# Designing an antibody Fv against YutD

The target is YutD, from the Terrabacteria group: MNLTLDNNEYSLIKNNRDGFDEKTIVEKYTDYYEPFDYIFGDWAYGKLRLKGFYDSNNKSVTIINDIKYIDKYIEENCAYGCRYFLLKKVKKGKDKND

The starting Fv, with heavy (HC) and light (LC) chains each numbered sequentially: VH: EVQLVESGGGLVQPGGSLRLSCAASGFTFSDYEMHWVRQAPGKGLEWVARIDPYDGDTNYADSVKGRFTISADTSKNTAYLQMNSLRAEDTAVYYCARDKNTVLYTYFDYWGQGTLVTVSS VL: DIQMTQSPSSLSASVGDRVTITCRASQDIIFGLAWYQQKPGKAPKLLIYSADSLQSGVPSRFSGSGSGTDFTLTISSLQPEDFATYYCQQGLDLPYTFGQGTKVEIK

Predicted structure:
Amino acid sequence: MNLTLDNNEYSLIKNNRDGFDEKTIVEKYTDYYEPFDYIFGDWAYGKLRLKGFYDSNNKSVTIINDIKYIDKYIEENCAYGCRYFLLKKVKKGKDKND
Amino acid sequence: EVQLVESGGGLVQPGGSLRLSCAASGFTFSDYEMHWVRQAPGKGLEWVARIDPYDGDTNYADSVKGRFTISADTSKNTAYLQMNSLRAEDTAVYYCARDKNTVLYTYFDYWGQGTLVTVSS
Amino acid sequence: DIQMTQSPSSLSASVGDRVTITCRASQDIIFGLAWYQQKPGKAPKLLIYSADSLQSGVPSRFSGSGSGTDFTLTISSLQPEDFATYYCQQGLDLPYTFGQGTKVEIK
Repeated sequence: MNLTLDNNEYSLIKNNRDGFDEKTIVEKYTDYYEPFDYIFGDWAYGKLRLKGFYDSNNKSVTIINDIKYIDKYIEENCAYGCRYFLLKKVKKGKDKND
Repeated sequence: EVQLVESGGGLVQPGGSLRLSCAASGFTFSDYEMHWVRQAPGKGLEWVARIDPYDGDTNYADSVKGRFTISADTSKNTAYLQMNSLRAEDTAVYYCARDKNTVLYTYFDYWGQGTLVTVSS
Repeated sequence: DIQMTQSPSSLSASVGDRVTITCRASQDIIFGLAWYQQKPGKAPKLLIYSADSLQSGVPSRFSGSGSGTDFTLTISSLQPEDFATYYCQQGLDLPYTFGQGTKVEIK
């Protein structure tokens, strides 16, 4: 399933306990998230929270935003059985019109 | 020390029903998600169903939705697979498997010996 | 559904050989890959989880690597007990899916 946010296309690669809600994601998305390779979202107290992650090979990666450690982030920040989702930015193929 | 023992397999006619059991020991049953995975003779592995005993949450493969029901009885440390409206393509060895309980990912660290279900006239 | 494709489907090797099996996912599964060994008439046994983590009790000649869509299982020096069928499995998202298997046979 794909979702467009501004000019970027995202693929839904994980949907835990129906955490994905397109309308709310569109409302919460800002250009702050554009540089990230992944957008993680979870629900706390009925509110959607978003967090950006980089692919481990991205030169902007740090220990707090590396997708390699997303398990640790979820364990430390999400309630057991929480609703969450993970979006991956779709790499554009060869693009002659940009 | 961790043991999973399946039972309840056998020969059944198409349209029939069977109930499989997976008796667990050597670990705190309610702390682990449980899965059923099947393997048709000479074929690969197919995930069938899961249950989280903590809150009763379940999921099913599309090939079995509406026909199979996974359940768990924490007082007996046992998971069950109720199989209804059985078809020839359900013929397989059925394994119960314990979820390793990693956070984002699902892997099966312990498996039972399997129980054979044959659906034939 | 996430499709898992193993290569090769079978191979023949001698004791002492280095054996490499590959697995490709149809979409990004990050590190969500496990490898299992299955001998005839037996249940699968977990060898590697999270792409490169060795399960307790598994010999160190088994190793895994990869992330994203391309993954590799390596047996550094094949032993007589390693002749079996090997499966990869993605554990990121439902339905969890397995590769078709790779049969490793004695030459």

All structures and outcomes here are computed rather than measured, and real binding may differ.

## The CDR-H2 edge and the neighbouring loops

Let's begin with HC R50K/D57Q/Y105L. Under these edits, predicted binding is worse. Residues without an HC or LC label are the target's, and the one to watch here is Arg17. HC Asp57 forms a salt bridge with it, while HC Arg50 puts a like charge nearby; elsewhere, HC Tyr105 rests on Asp71. None of the replacements keeps a steady contact, and the antibody shifts pose, so we cannot single out a cause. The starting Fv remains the working design.

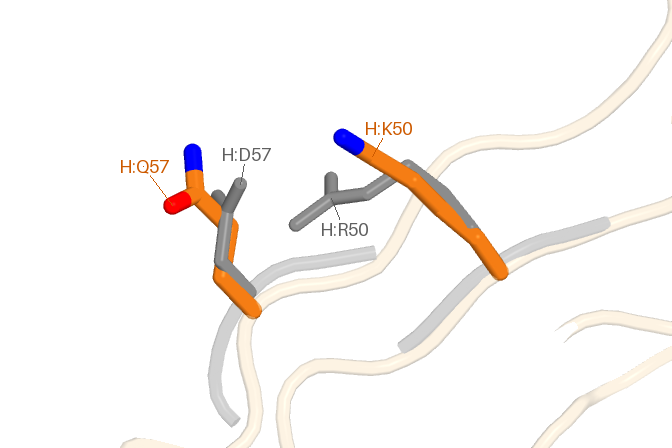
HC D57Q and R50K, with the old binder laid onto the new pose; old side chains are gray, new ones orange and target residues blue, though none is near enough to draw here. Only one of the repeated predictions is pictured each time, with dashes for its possible hydrogen bonds; the text counts only contacts that most of the models share.

Next comes HC L104I with LC D28H/L92F. The predicted outcome for target engagement is a large loss, and the model cannot place the antibody reliably. Look at what the original residues do. HC Leu104 lies against Lys14, Ile74 and Tyr84, LC Asp28 pairs with Lys88 and hydrogen-bonds to Tyr38, and LC Leu92 covers Ile13 and Lys14. Altered branching, a lost charge or added bulk could each be responsible. We keep none of these edits.

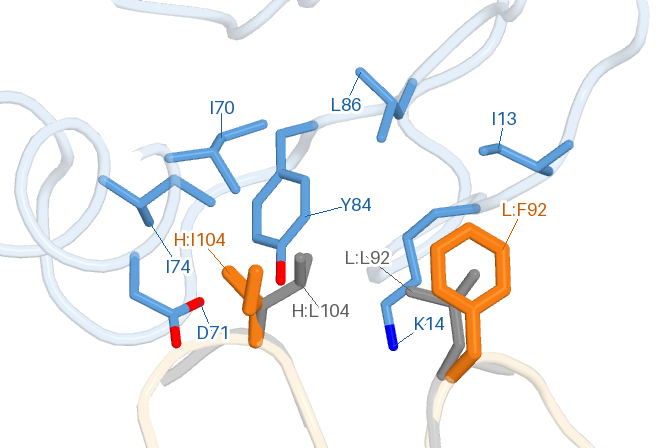
HC L104I and LC L92F, laid onto the earlier pose, near target Ile13, Lys14, Ile74 and Tyr84.

LC Q55H/D93F renders the binder about as potent as before in the model. LC position 55 makes no steady contact either way. LC Phe93 packs against Ile13, which the aspartate only grazed, and CDR-H3 picks up contacts with Tyr84 and Leu86. Meanwhile, HC Asp57 loses its salt bridge to Arg17. Gains and losses may cancel, and the working design stands.

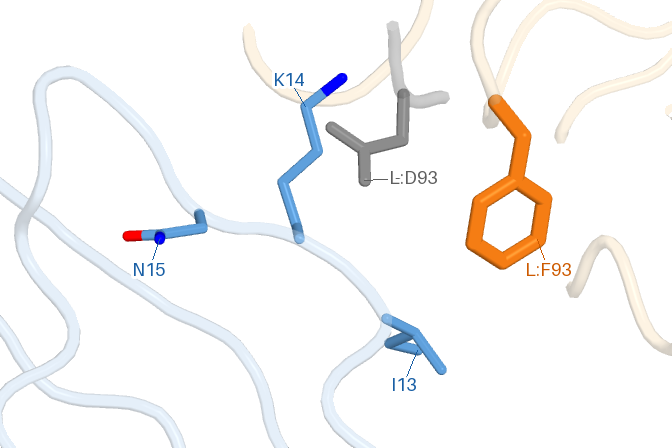
LC D93F beside target Ile13, Lys14 and Asn15.

Under HC Y54R with LC D28E/D93L, predicted affinity holds steady. HC Arg54 lies on Tyr80 as the tyrosine did. LC Glu28 keeps the salt bridge to Lys88 but drops the hydrogen bond to Tyr38, suggesting that charge matters more here than exact length. LC Leu93 reaches Ile13 as LC Leu92 leaves it, and HC Asp57 again releases Arg17. We carry nothing forward.

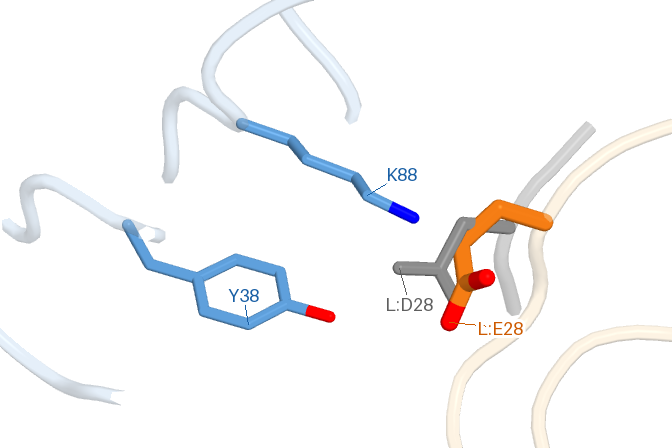
LC D28E with target Tyr38 and Lys88.

## CDR-H3 and the target helix

Under HC V103K alone, modelled binding is better. Valine packs against Asp71, Ile74 and Glu75 on a target helix. Lysine keeps that packing, its backbone now hydrogen-bonds to Asp71 and Tyr84, and neighbouring HC Leu104 reaches Ile70. A long, positive side chain plausibly suits this acidic stretch, although no salt bridge appears. This becomes the working design.

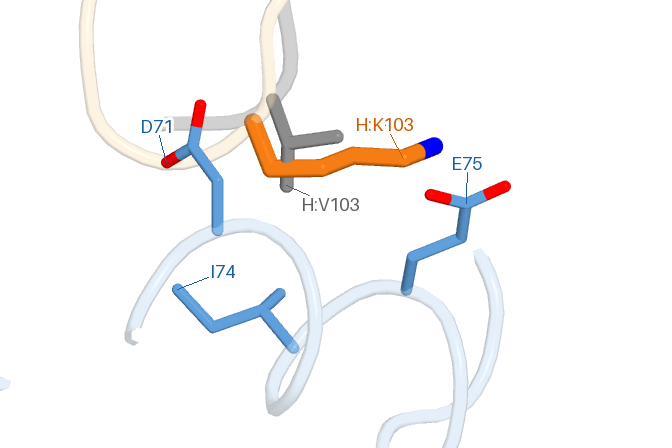
HC V103K against target Asp71, Ile74 and Glu75.

Now take HC D57K/L104F/Y105S. The computed outcome for engagement is a loss. HC Lys57 gives up the salt bridge to Arg17, a residue it should repel. HC Phe104 keeps its backbone bonds but trades Tyr84 for Leu86, and HC Ser105 only brushes Asp71, like the tyrosine before it. The light chain gains contacts around Lys68 but loses its bond to Tyr38. The charge reversal is a reasonable suspect, though it is not isolated. We set this design aside.

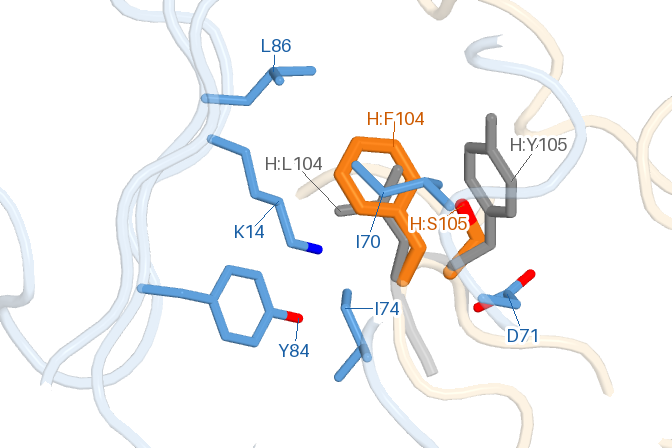
HC L104F and Y105S among target Lys14, Ile70, Asp71, Ile74, Tyr84 and Leu86.

## The light chain around Ile13

LC I30Y renders the binder far less potent in the prediction, with no dependable pose. In the working design, LC Ile30 nestles among Ile13, Tyr38 and Ile67. A compact aliphatic group suits those greasy neighbours, and a tyrosine ring is probably too large for the space. The isoleucine stays.

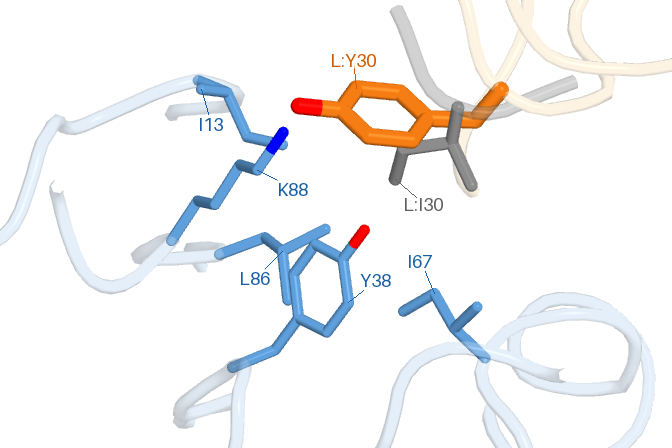
LC I30Y among target Ile13, Tyr38 and Ile67.

Under LC I30W/L92I, expected affinity goes down sharply, and again the pose is uncertain. Tryptophan puts an even bigger ring at LC position 30, which fits our crowding explanation. But LC Leu92 packs on Ile13 and bonds to Lys14 through its backbone, and isoleucine's branching could disturb that too. Both edits are dropped.

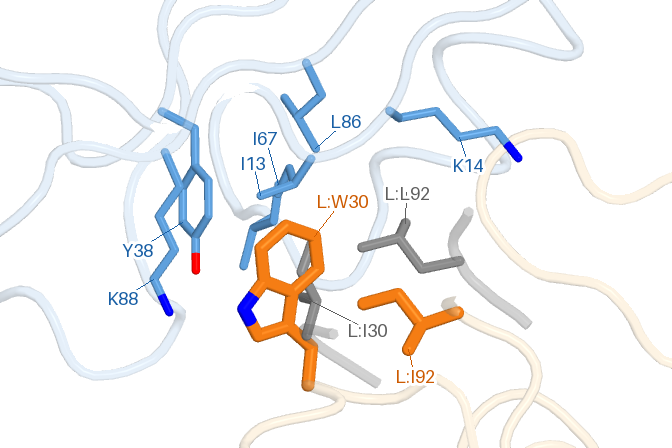
LC I30W and L92I near target Ile13, Lys14, Tyr38 and Ile67.

## The CDR3 loops around Lys14

Under HC L104F with LC D93N, predicted binding is better. HC Phe104 keeps leucine's backbone bonds to Lys14 and Asp71 and its packing on Lys14, Ile70, Ile74 and Tyr84, then extends to Asp71 and Leu86. The ring seems to fill this largely hydrophobic pocket more fully.

LC Asn93 hydrogen-bonds to the backbone of Ile13, where aspartate made only glancing contact, and LC Asp52 gains a salt bridge to Lys68. Remember that HC L104F also appeared in a design that fared worse, so context matters, and the credit here belongs to the pair. Both edits enter the working design.

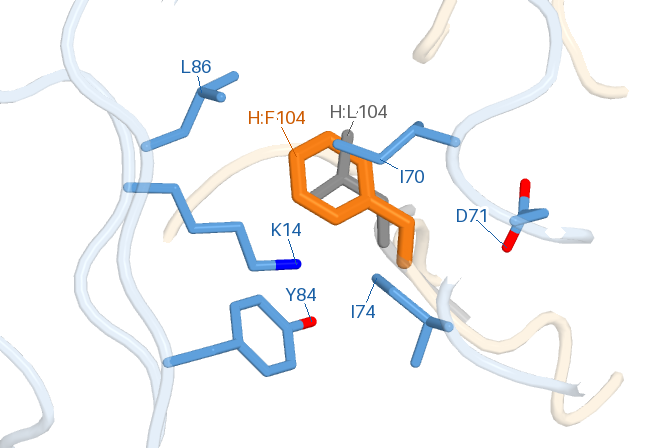
HC L104F surrounded by target Lys14, Ile70, Asp71, Ile74, Tyr84 and Leu86.

For HC Y54F with LC L92D, the modelled outcome is a large loss of engagement. Yet HC Phe54 still rests on Tyr80, and LC Asp92 keeps the backbone bond to Lys14, so the contacts don't explain it. One possibility is the cost of shielding a charge from water near Ile13. The working design is unchanged.

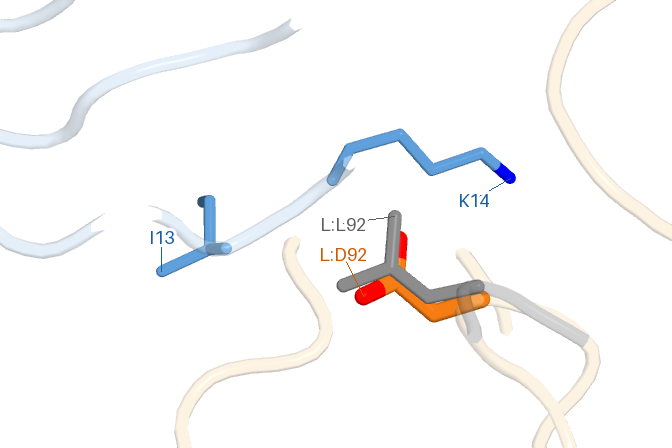
LC L92D beside target Ile13 and Lys14.

HC F104W with LC L92V/N93H renders the binder much less potent by prediction, and no trustworthy pose emerges. Tryptophan may overfill the pocket that phenylalanine occupies. Valine could distort the backbone that bonds to Lys14, and histidine may not reproduce asparagine's bond to Ile13. We cannot separate these possibilities, and we keep none of the edits.

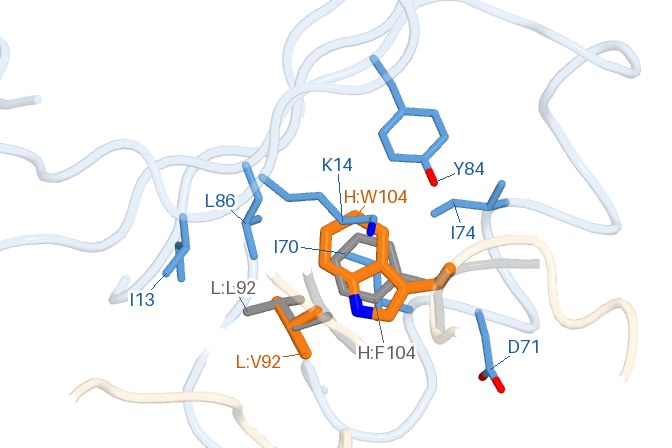
HC F104W and LC L92V near target Ile13, Lys14, Ile74, Tyr84 and Leu86.

## The heavy chain at Tyr80 and the helix

Under HC Y54F/D55H/K103H, computed affinity is essentially level. HC Phe54 stays on Tyr80, and HC His55 joins it, giving up aspartate's salt bridge to Arg17. HC His103 retains Ile74, Glu75 and the backbone bond to Tyr84, but lets go of Asp71, which HC Tyr105 now leans on. Notice that HC Y54F is tolerated here, which points toward LC L92D as the cause of the earlier loss. We stay with the working design.

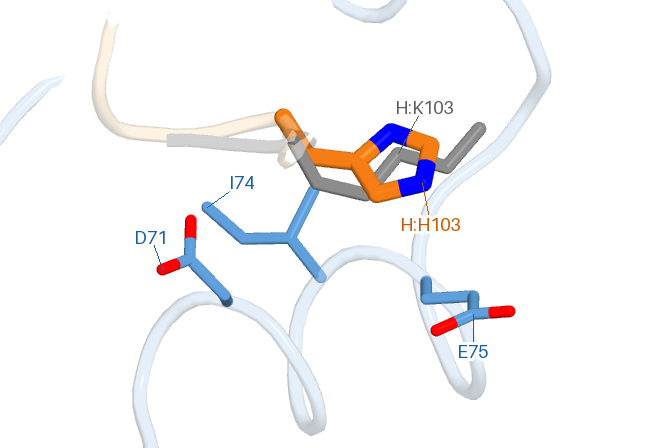
HC K103H with target Asp71, Ile74 and Glu75.

Under HC F104K, binding is predicted to be far worse, and the model finds no convincing pose. This single edit removes the ring from among Ile70, Ile74, Tyr84 and Leu86. Lysine helped one position earlier, but here it would probably bury a charge in a hydrophobic pocket, close to the positive Lys14. Phenylalanine stays.

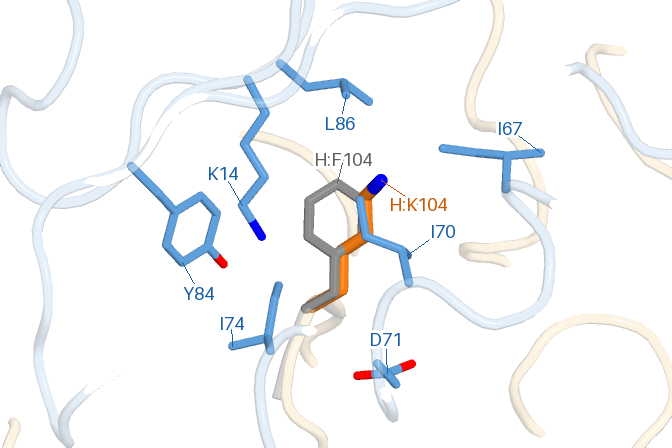
HC F104K, laid onto the earlier pose, among target Lys14, Ile70, Ile74, Tyr84 and Leu86.

The expected outcome of HC K103N for engagement is a loss. Asparagine keeps Ile74 and the backbone bond to Tyr84, but loses touch with both Asp71 and Glu75. Valine, lysine and histidine all pack on Glu75, so coverage of the helix seems to matter, with lysine perhaps helped by its charge. We keep the lysine.

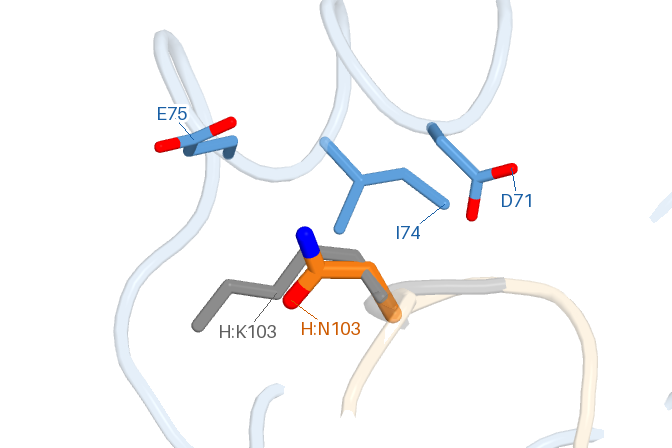
HC K103N beside target Asp71, Ile74 and Glu75.

## The rim of the interface

HC D52S/Y107F with LC L94T renders the binder more potent in the model. HC Asp52 has a salt bridge to Arg17 and a hydrogen bond to Tyr80, whereas serine merely skims Arg17. HC position 107 and LC position 94 have no steady target contact before or after. The contacts therefore don't account for the gain, which might come from how the loops are supported. All three edits join the working design.

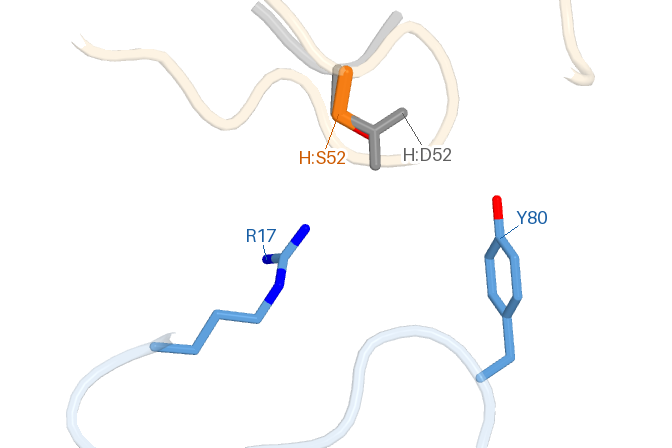
HC D52S with target Arg17 and Tyr80.

Under HC Y105F with LC F31Y, predicted affinity holds about steady. HC position 105 stays at the fringe of Lys14 and Asp71 with either ring. LC Tyr31 keeps the packing on Lys68 and adds a hydrogen bond to Ser56, which may gain little over bonding to water. Neither edit is kept.

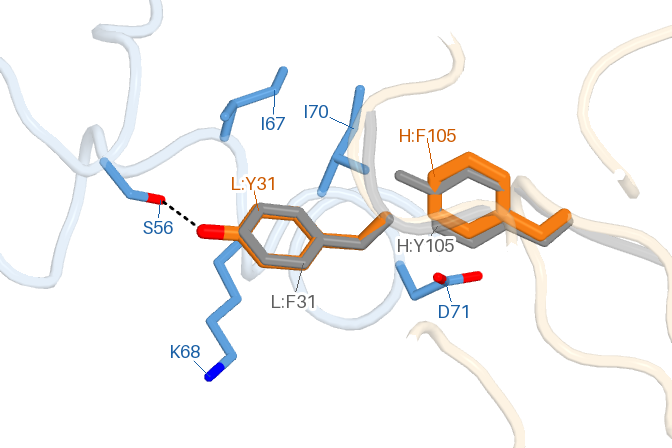
LC F31Y and HC Y105F near target Ser56, Lys68 and Asp71.

## What YutD asks of a binder

The best design carries HC D52S/V103K/L104F/Y107F and LC D93N/L94T. It is predicted to bind far better than the start, with a confidently modelled interface.

Its sequence is: VH: EVQLVESGGGLVQPGGSLRLSCAASGFTFSDYEMHWVRQAPGKGLEWVARISPYDGDTNYADSVKGRFTISADTSKNTAYLQMNSLRAEDTAVYYCARDKNTKFYTFFDYWGQGTLVTVSS VL: DIQMTQSPSSLSASVGDRVTITCRASQDIIFGLAWYQQKPGKAPKLLIYSADSLQSGVPSRFSGSGSGTDFTLTISSLQPEDFATYYCQQGLNTPYTFGQGTKVEIK

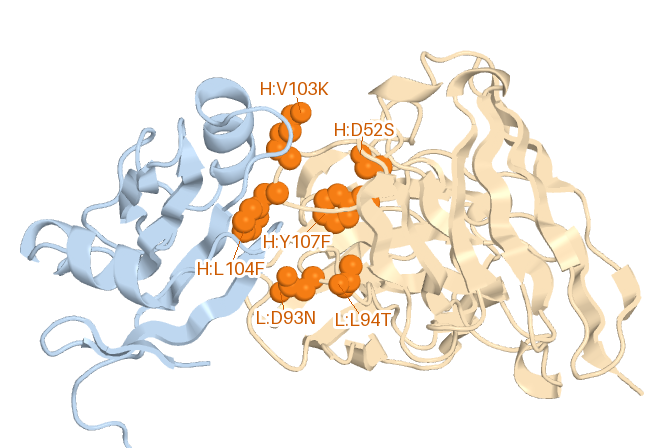
The whole final complex, with the target pale blue, the binder pale orange and side chains that differ from the start as orange spheres.

So what do the predictions favor? At the centre, they favor a hydrophobic residue at HC position 104, phenylalanine in the best design, filling the pocket around Ile70, Ile74, Tyr84 and Leu86 while its backbone bonds to Lys14 and Asp71. Beside it, HC position 103 should reach along the helix to Glu75, and lysine does this well.

On the light chain, they favor compact Ile30 against the target's Ile13 and Ile67, and Leu92 with its backbone bonded to Lys14. Every design replacing LC Leu92 fares far worse, though always alongside other edits. LC Asn93 supplies a bond to the Ile13 backbone, and acids at LC positions 28 and 52 meet Lys88 and Lys68.

The rim looks more forgiving. Tyr80 accepts a ring or arginine at HC position 54, Lys68 accepts phenylalanine or tyrosine at LC position 31, and individual salt bridges to Arg17 can go without a net predicted cost.

The predictions argue against large aromatics at LC position 30, lysine at HC position 104 and asparagine at HC position 103. Less certainly, because these come bundled with other edits, they also discourage isoleucine or tryptophan at HC position 104 and lysine at HC position 57.